Side-chain replacements in a minibinder designed against phosphopantetheine adenylyltransferase

The target was phosphopantetheine adenylyltransferase from Pasteurellaceae.

Target sequence: MTTVIYPGTFDPLTNGHLNIIERSAVLFSHVLVAIAESPSKKPLFSLAERVELVRQSTAHLPNVEVIGFNNLLADTIAEYHVKAIIRGVRSTTDFEYEVQLAHLNRLLTHGVESLFFPPVEQWSYVSSTMIREIYLHNGDMSQLVPPAVLKALQHKRELGA

Starting binder sequence: DDDDDDKEIIERLKNVFELAEERNADDDDIIWSLLDAYKSSIKLTGDSDDYAEAIEVFLKFSNSPEFKEKFLEALKEQ

Modelled complex:
């Protein structure tokens, strides 16, 4: 049984993230989507909301588990016996950063490797930051996020108008 | 030896910070990753003076005041 971890803030989950989760679920026995506390003072969704939205959006994937965490990634990796870290890489400049981060994480986790998933072309330009900007400017993100996330964004917009 | 391992961790941390700054860090994942890497490095090596120096060097050569401010603000919230 091989457990891989996909860590991130997921504020919010995008179709790019979901694509990587789905591809990982085909390749590995267990995919742990680990949602970190946001460093932002005002995240778009709370940690609990982000965990629930990701769970709803991955309910069709029986080998995906979703957790929130507020401890170190290395400690979570040890707790769940994780074998590899999944990272999405959207551009060549992302890759240089990700390679250095992978080198450091290997040292910090006593040998846990990083696996890089390039985006499918359809989702290469989608990021949580882009979704948050579209949300703030009353734009249409219906093609960029999973249905549960879209509903949550529309609801939040109706309450905060 | 242990001293060489600690030096490699510090060097990798400096490289990660430098490359993160070049990417214009509006990305919460980048800020979170830097905070996690910094705290994990301190926990593993137990030498906060060396890591304070590493961060101080990064801050002195940072070309992005917005990235620096976001990181420092997030660090204070810890």
């Amino acid at each position: 049984m091989t457990t891989v971890i996909y860590p991130g803030t997921f504020d919010p989950l995008t179709n790019g993230h979901l694509n990587i989760i789905e591809r990982s679920a085909v390749l590995f026995s267990h995919v742990l989507v680990a949602i970190a506390e946001s460093p932002s003072k005002k995240p778009l969704f709370s940690l609990a909301e982000r965990v629930e939205l990701v769970r709803q959006s991955t309910a069709h994937l029986p080998n995906v588990e979703v957790i929130g965490f507020n401890n170190l990634l290395a400690d979570t990796i040890a707790e769940y016996h994780v074998k590899a870290i999944i990272r999405g890489v959207r551009s060549t400049t992302d890759f240089e950063y990700e390679v250095q981060l992978a080198h450091l994480n290997r040292l910090l986790t006593h040998g846990v490797e990083s696996l890089f998933f390039p985006p499918v072309e359809q989702w290469s330009y989608v990021s949580s930051t882009m979704i948050r900007e579209i949300y703030l400017h009353n734009g249409d993100m219906s093609q960029l996020v999973p249905p549960a996330v879209l509903k949550a964004l529309q609801h939040k917009r109706e309450l905060g108008a | 030896d242990d001293d060489d391992d600690d030096k490699e961790i510090i060097e990798r941390l400096k490289n990660v910070f430098e490359l993160a700054e070049e990417r214009n860090a509006d990305d919460d994942d980048i800020i979170w990753s830097l905070l996690d890497a910094y705290k994990s490095s301190i926990k593993l090596t137990g030498d906060s003076d060396d890591y304070a120096e590493a961060i101080e060097v990064f801050l002195k050569f940072s070309n992005s005041p917005e990235f620096k401010e976001k990181f420092l603000e997030a660090l204070k919230e810890q």

Every structure and outcome described here was predicted by computation, and none was measured.

Trial 1. With valine in place of both Ala20 and Ile30, the binder underperformed the starting design, the initial baseline, by a wide margin in silico. Ala20 had rested against the target's Tyr97, and Ile30 had grazed it. Neither valine made a lasting contact, the binder shifted, and its Asn15 lost a hydrogen bond to target Gln100. Both replacements were dropped.

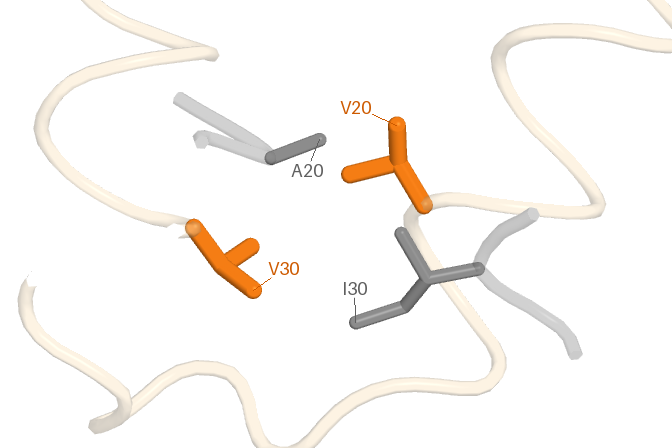
Valine in place of Ala20 and Ile30, with the old binder laid onto the new pose (old side chains gray, new orange; target residues, blue in close-ups, are too distant to appear). Throughout, dashed lines are the polar contacts of just the one model drawn; some don't hold up in repeat predictions, and the text doesn't count them.

Trial 2. Tyrosine in place of Ile9, with tryptophan in place of Glu73, underperformed in silico and was not kept. Tyr9 extended the contact with target Leu107 to Leu108, while Trp73 lay against target Pro39, Ser40 and Lys41. The added aromatic surface may not have offset the loss of Glu73's salt bridge to Lys41 and of packing by binder Leu13 and Leu44.

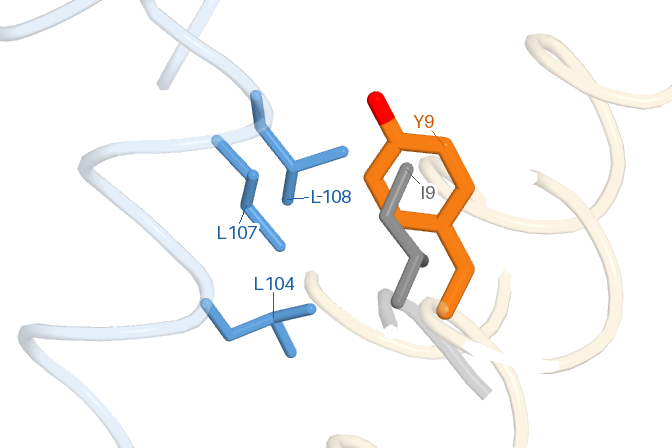
Tyrosine in place of Ile9, with target Leu104, Leu107 and Leu108.

Trial 3. Glycine in place of Ser40 and glutamate in place of Leu44 together outperformed the baseline in silico, and both were carried forward. Ser40 had packed against target Leu108, whereas Gly40 only brushed it and Leu72; Glu44 kept the Leu108 contact. Binder Ile9 now also reached target Leu104 and Leu108. Removing a side chain may have let the helices settle against these leucines, although neither replacement was tested alone.

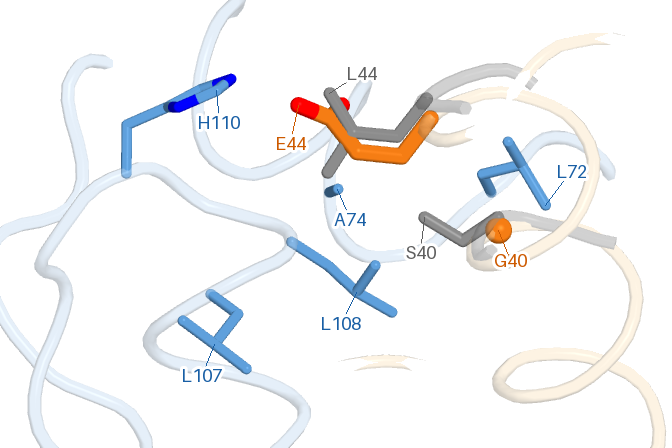
Glutamate in place of Leu44 and glycine in place of Ser40, with target Leu72, Leu107, Leu108 and His110.

Trial 4. A variant with phenylalanine in place of Leu19 and asparagine in place of Ser41 greatly underperformed in silico, so the baseline stood. Leu19 had lain against target Glu96, Tyr97 and Gln100, and Ser41 had skimmed Leu104 and Leu108. The variant could not be placed reliably on the target. Either larger side chain could have crowded this helical face.

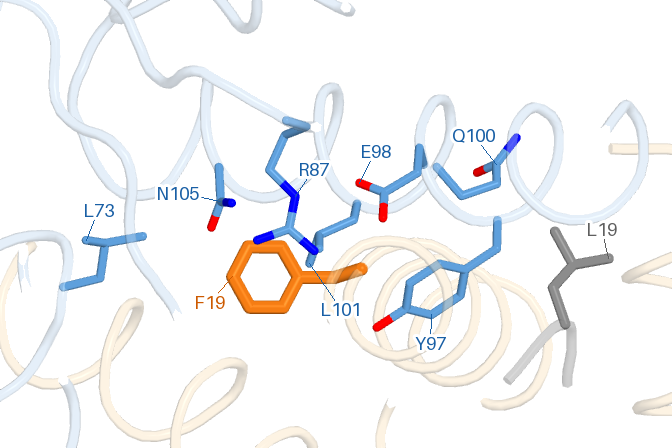
Phenylalanine in place of Leu19, laid onto the baseline pose, with target residues including Tyr97, Gln100 and Leu101.

Trial 5. Valine in place of Ala20, this time alone, underperformed severely in silico and was discarded. Alanine had packed against target Tyr97 from a binder loop; with valine, no dependable pose emerged. The position probably had little room for a branched side chain, which may also have contributed to the result of trial 1.

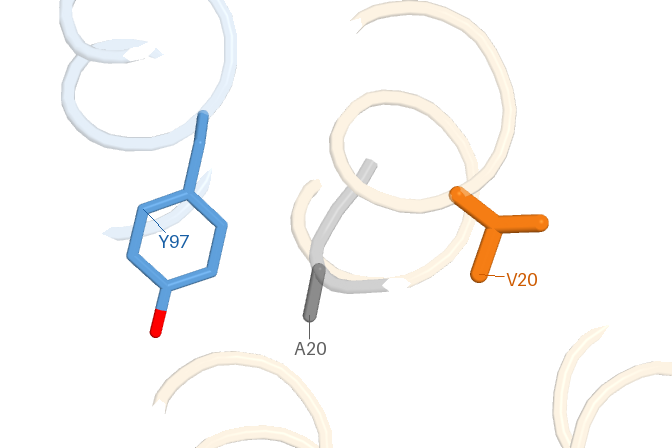
Valine in place of Ala20, laid onto the baseline pose, with target Tyr97.

Trial 6. The binder with leucine in place of Lys39 and proline in place of Glu44 underperformed heavily in silico and was set aside. The original residues had contacted target Leu72 and Leu108, respectively, but the variant's placement was uncertain. Proline lacks a backbone hydrogen-bond donor and may have distorted the second helix, though leucine's share was unknown.

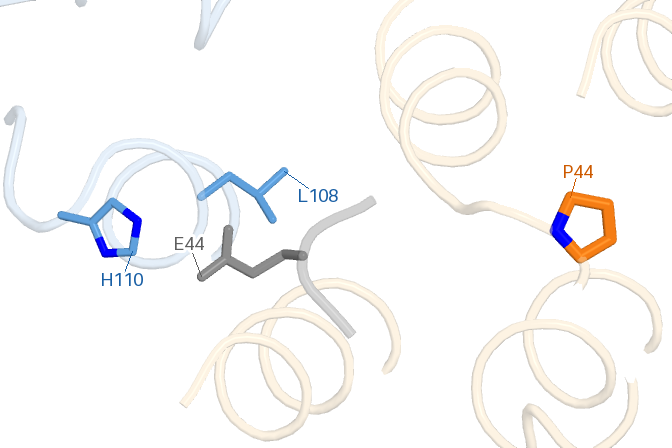
Proline in place of Glu44, laid onto the baseline pose, with target Leu108 and His110.

Trial 7. Valine in place of Ile9, combined with glutamate in place of Trp32, underperformed by a large margin in silico; neither was retained. Ile9 had met target Leu104, Leu107 and Leu108, and Trp32 had nestled among target Pro7, Ala36, Pro39, Phe69 and Leu73. No reliable pose remained. Putting a charge in that nonpolar pocket was a likely cause, but shortening Ile9 could also have mattered.

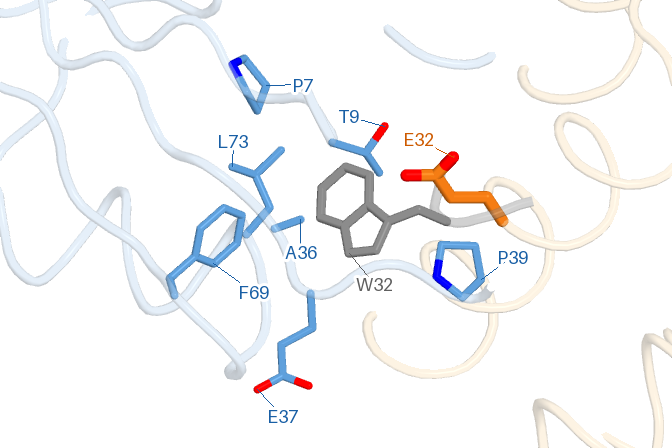
Glutamate in place of Trp32, laid onto the baseline pose, with target residues including Pro7, Ala36, Pro39, Phe69 and Leu73.

Trial 8. With glutamine in place of Asp28 and valine in place of Ala74, the design greatly underperformed in silico and was rejected. Asp28 had packed against target Thr9 and Pro39 and paired with Arg132, despite the like charge of nearby Asp11. Binder Ala74 had grazed Pro39. The variant had no trustworthy pose, perhaps because neutral glutamine could not form the salt bridge or because valine added bulk.

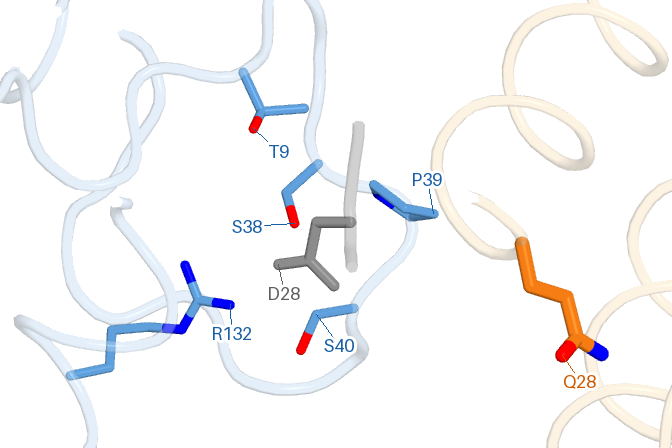
Glutamine in place of Asp28, laid onto the baseline pose, with target Thr9, Pro39 and Arg132.

Trial 9. Valine in place of Leu19 outperformed the baseline in silico and was carried forward. The shorter side chain still packed against target Glu96, Tyr97 and Gln100. Binder Val16 gained contact with target Leu104, and binder Leu34 with Tyr97, while Ile9 left Leu104 and both Arg12 and Asn15 lost hydrogen bonds to Gln100. A snugger nonpolar fit around Tyr97 may have outweighed those losses.

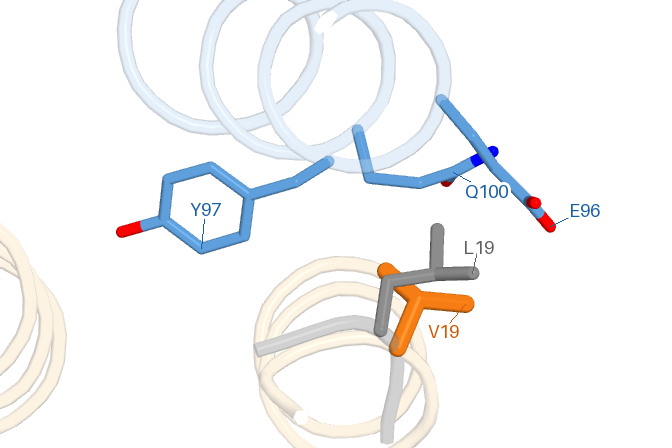
Valine in place of Leu19, with target Glu96, Tyr97 and Gln100.

Trial 10. Histidine in place of Ile30 underperformed drastically in silico, leaving the baseline unchanged. Ile30 had only brushed target Tyr97, yet the variant could not be positioned with confidence. So marginal a contact did not explain the result; isoleucine may instead have supported the binder's own fold.

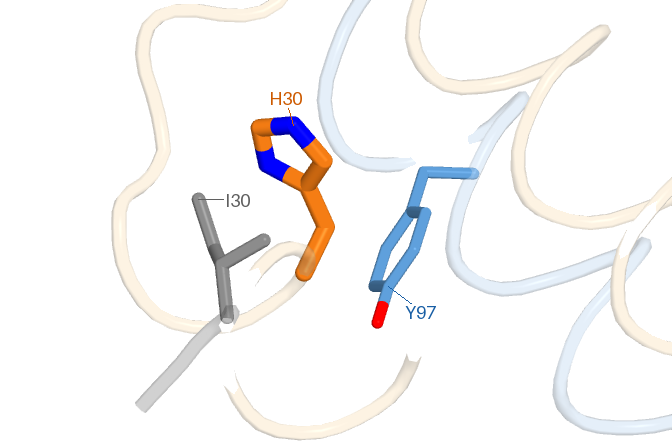
Histidine in place of Ile30, laid onto the baseline pose, with target Tyr97.

Trial 11. Pairing valine in place of Ile9 with methionine in place of Glu73 gave a design that underperformed substantially in silico and was dropped. Val9 kept target Leu107 but no longer reached Leu108, and Met73 had no persistent contact where glutamate had paired with target Lys41. Binder Asp26 also lost its hydrogen bond to target Thr129 and salt bridge to Arg132. Reduced reach and lost charge pairing could both have contributed.

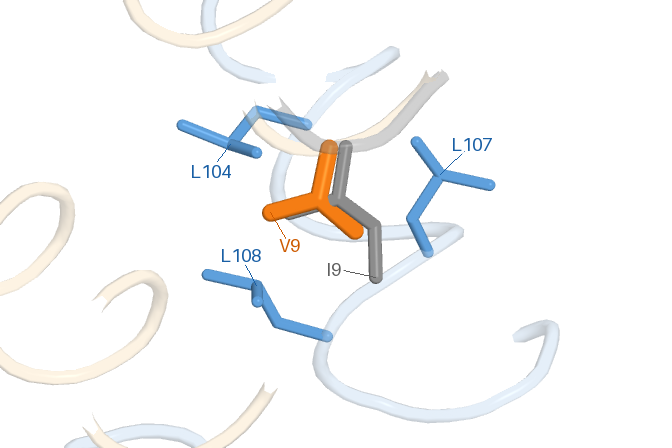
Valine in place of Ile9, with target Leu104, Leu107 and Leu108.

Trial 12. Tyrosine in place of Val16, with lysine in place of Ala20, severely underperformed in silico and was not adopted. Val16 had fitted among target Tyr97, Gln100, Leu101 and Leu104, with Ala20 also against Tyr97. No credible pose was found for the variant, suggesting that one or both larger side chains overfilled this closely packed region.

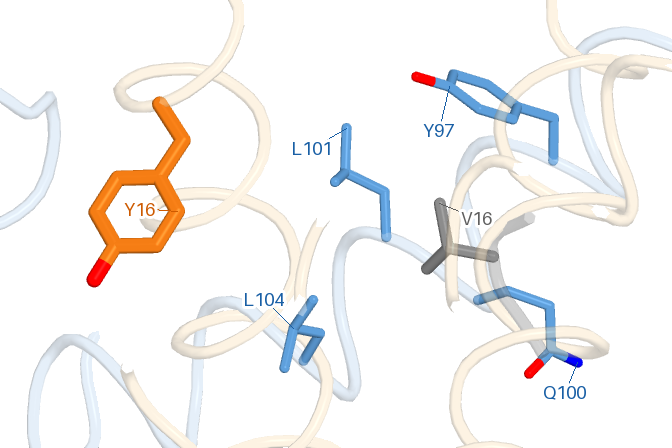
Tyrosine in place of Val16, laid onto the baseline pose, with target Tyr97, Gln100, Leu101 and Leu104.

Trial 13. The baseline was retained after methionine in place of Arg12 and tyrosine in place of Asp28 underperformed it widely in silico. Arg12 had lain along target His103 and Leu104, and Asp28 had paired with target Arg132. The variant's position was unresolved. As in trial 8, removing the charge at position 28 was a plausible but unisolated cause.

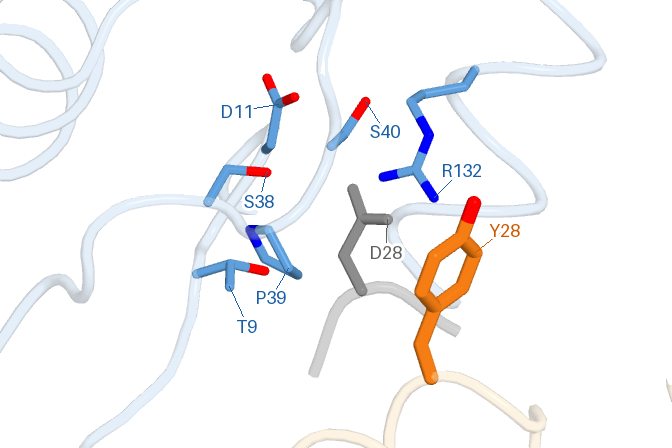
Tyrosine in place of Asp28, laid onto the baseline pose, with target Thr9, Asp11, Pro39 and Arg132.

Trial 14. Serine in place of Asp29 and histidine in place of Lys43 jointly underperformed in silico and were discarded. Ser29 preserved aspartate's hydrogen bonds to the side chain and backbone of target Thr9. His43 still touched target Leu72 but, being shorter and mostly neutral, lacked lysine's salt bridge to Asp75. That loss may have mattered, as may the release of binder Asp26 from target Thr129 and Arg132.

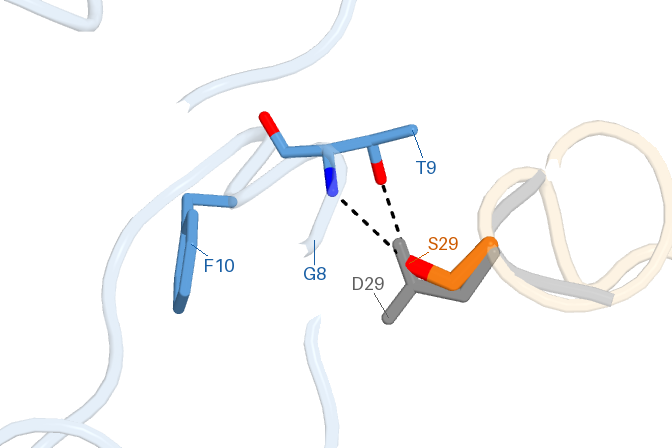
Serine in place of Asp29, with target Gly8, Thr9 and Phe10.

Trial 15. Glutamate in place of Ser33 underperformed by a wide margin in silico and was not kept. Serine had lightly touched target Arg87, Tyr97 and Leu101, whereas glutamate formed a salt bridge with Arg87 and a hydrogen bond with Tyr97. However, binder Asp26 lost target Thr129 and Arg132, and Asp28 came off target Pro39. Accommodating the longer side chain apparently cost more than its new bonds returned.

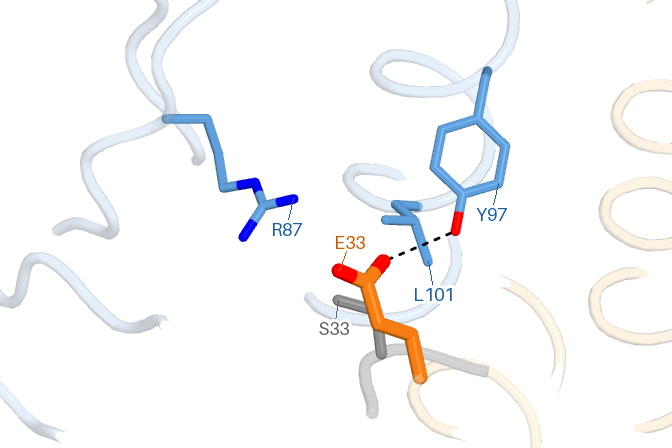
Glutamate in place of Ser33, with target Arg87, Tyr97 and Leu101.

Trial 16. With arginine in place of Lys43, the binder underperformed in silico, and lysine stayed. Arginine kept both the packing against target Leu72 and the salt bridge to Asp75, so local contacts did not explain the outcome. Farther away, binder Asp26 exchanged its earlier bonds to target Thr129 and Arg132 for backbone hydrogen bonds, Leu34 left target Tyr97, and Arg23 approached the like-charged target Arg90.

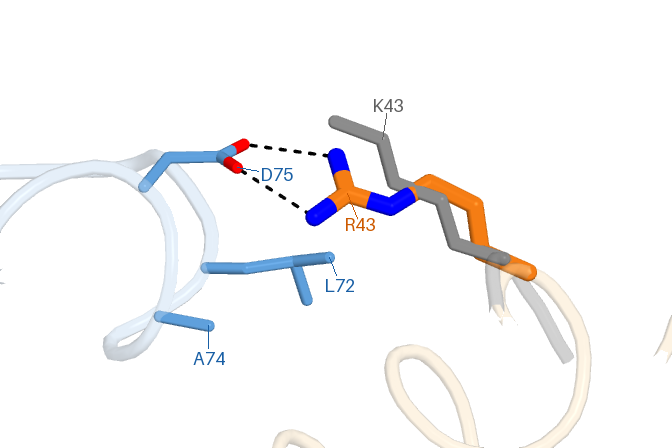
Arginine in place of Lys43, with target Leu72, Ala74 and Asp75.

Trial 17. Histidine in place of Arg23, with serine in place of Gly40, underperformed in silico and was rejected. His23 stayed against target Tyr97 but formed a hydrogen bond to Asp94 where arginine had made a salt bridge. The restored Ser40 packed against target Leu72 and Leu108, while binder Leu34 lost Tyr97. Weaker charge pairing or the added bulk at position 40 could have been responsible.

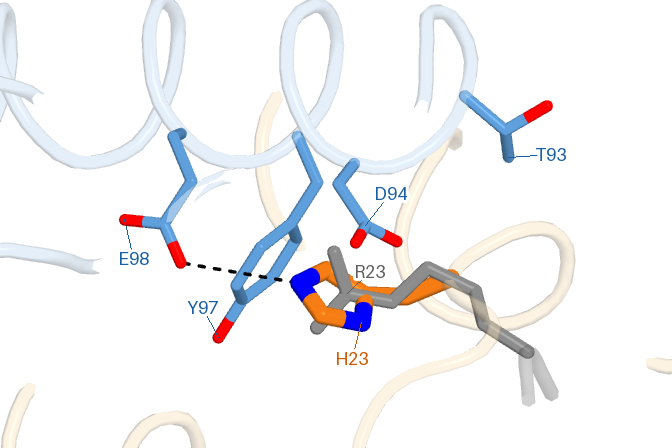
Histidine in place of Arg23, with target Thr93, Asp94, Tyr97 and Glu98.

Trial 18. Asparagine in place of Lys43 greatly underperformed in silico and was dropped. The short, neutral side chain kept neither the contact with target Leu72 nor the salt bridge to Asp75. The binder shifted, separating its Ile9 from target Leu108, Ala20 from Tyr97 and Asp26 from Thr129. Lysine's reach and charge therefore seemed to help hold the pose.

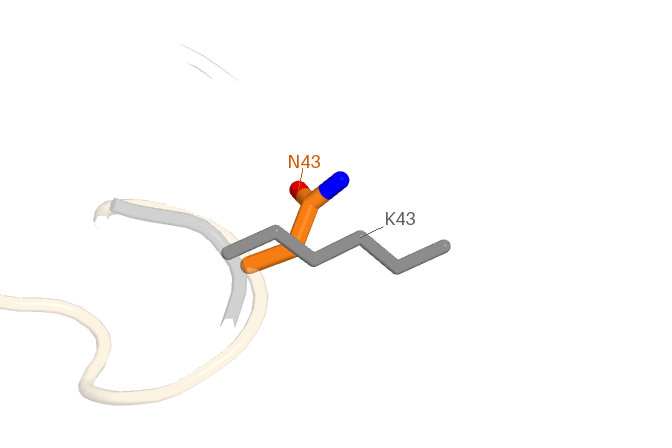
Asparagine in place of Lys43, with the old binder laid onto the new pose and no target residue near enough to be drawn.

The best design overall came from trial 9 and carried Val19, Gly40 and Glu44. It outperformed the starting design in silico, and its interface was predicted with confidence.

Final binder sequence: DDDDDDKEIIERLKNVFEVAEERNADDDDIIWSLLDAYKGSIKETGDSDDYAEAIEVFLKFSNSPEFKEKFLEALKEQ

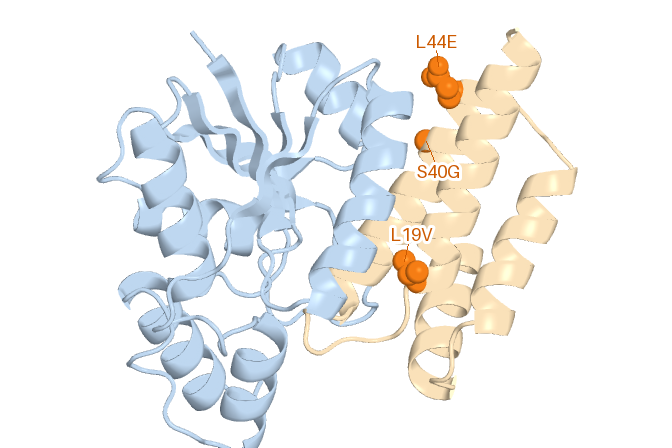
The final complex, with the target pale blue, the binder pale orange and side chains that differ from the start as orange spheres.

The predictions favored compact nonpolar residues at binder positions 16, 19 and 20, facing the target helix around Tyr97, and isoleucine at position 9 against target Leu107 and Leu108. They also favored keeping the large aromatic Trp32 in the pocket by target Phe69 and Leu73, Ile30 in the second helix, and a small residue at position 33. Gly40 and Glu44 were favored as a pair.

Around this packing, the preferred design matched binder Lys43 to target Asp75, Arg23 to Asp94, Asp26 and Asp28 to Arg132, and Glu73 to Lys41, with Asp29 hydrogen-bonded to Thr9. Only Lys43 among these was replaced on its own, and even arginine did not match it. The predictions argued against added bulk near target Tyr97 and against new bonds gained at the expense of existing ones, especially those of binder Asp26. On the evidence of paired replacements, they also disfavored charge in the tryptophan pocket, proline in the second helix and removal of salt bridges.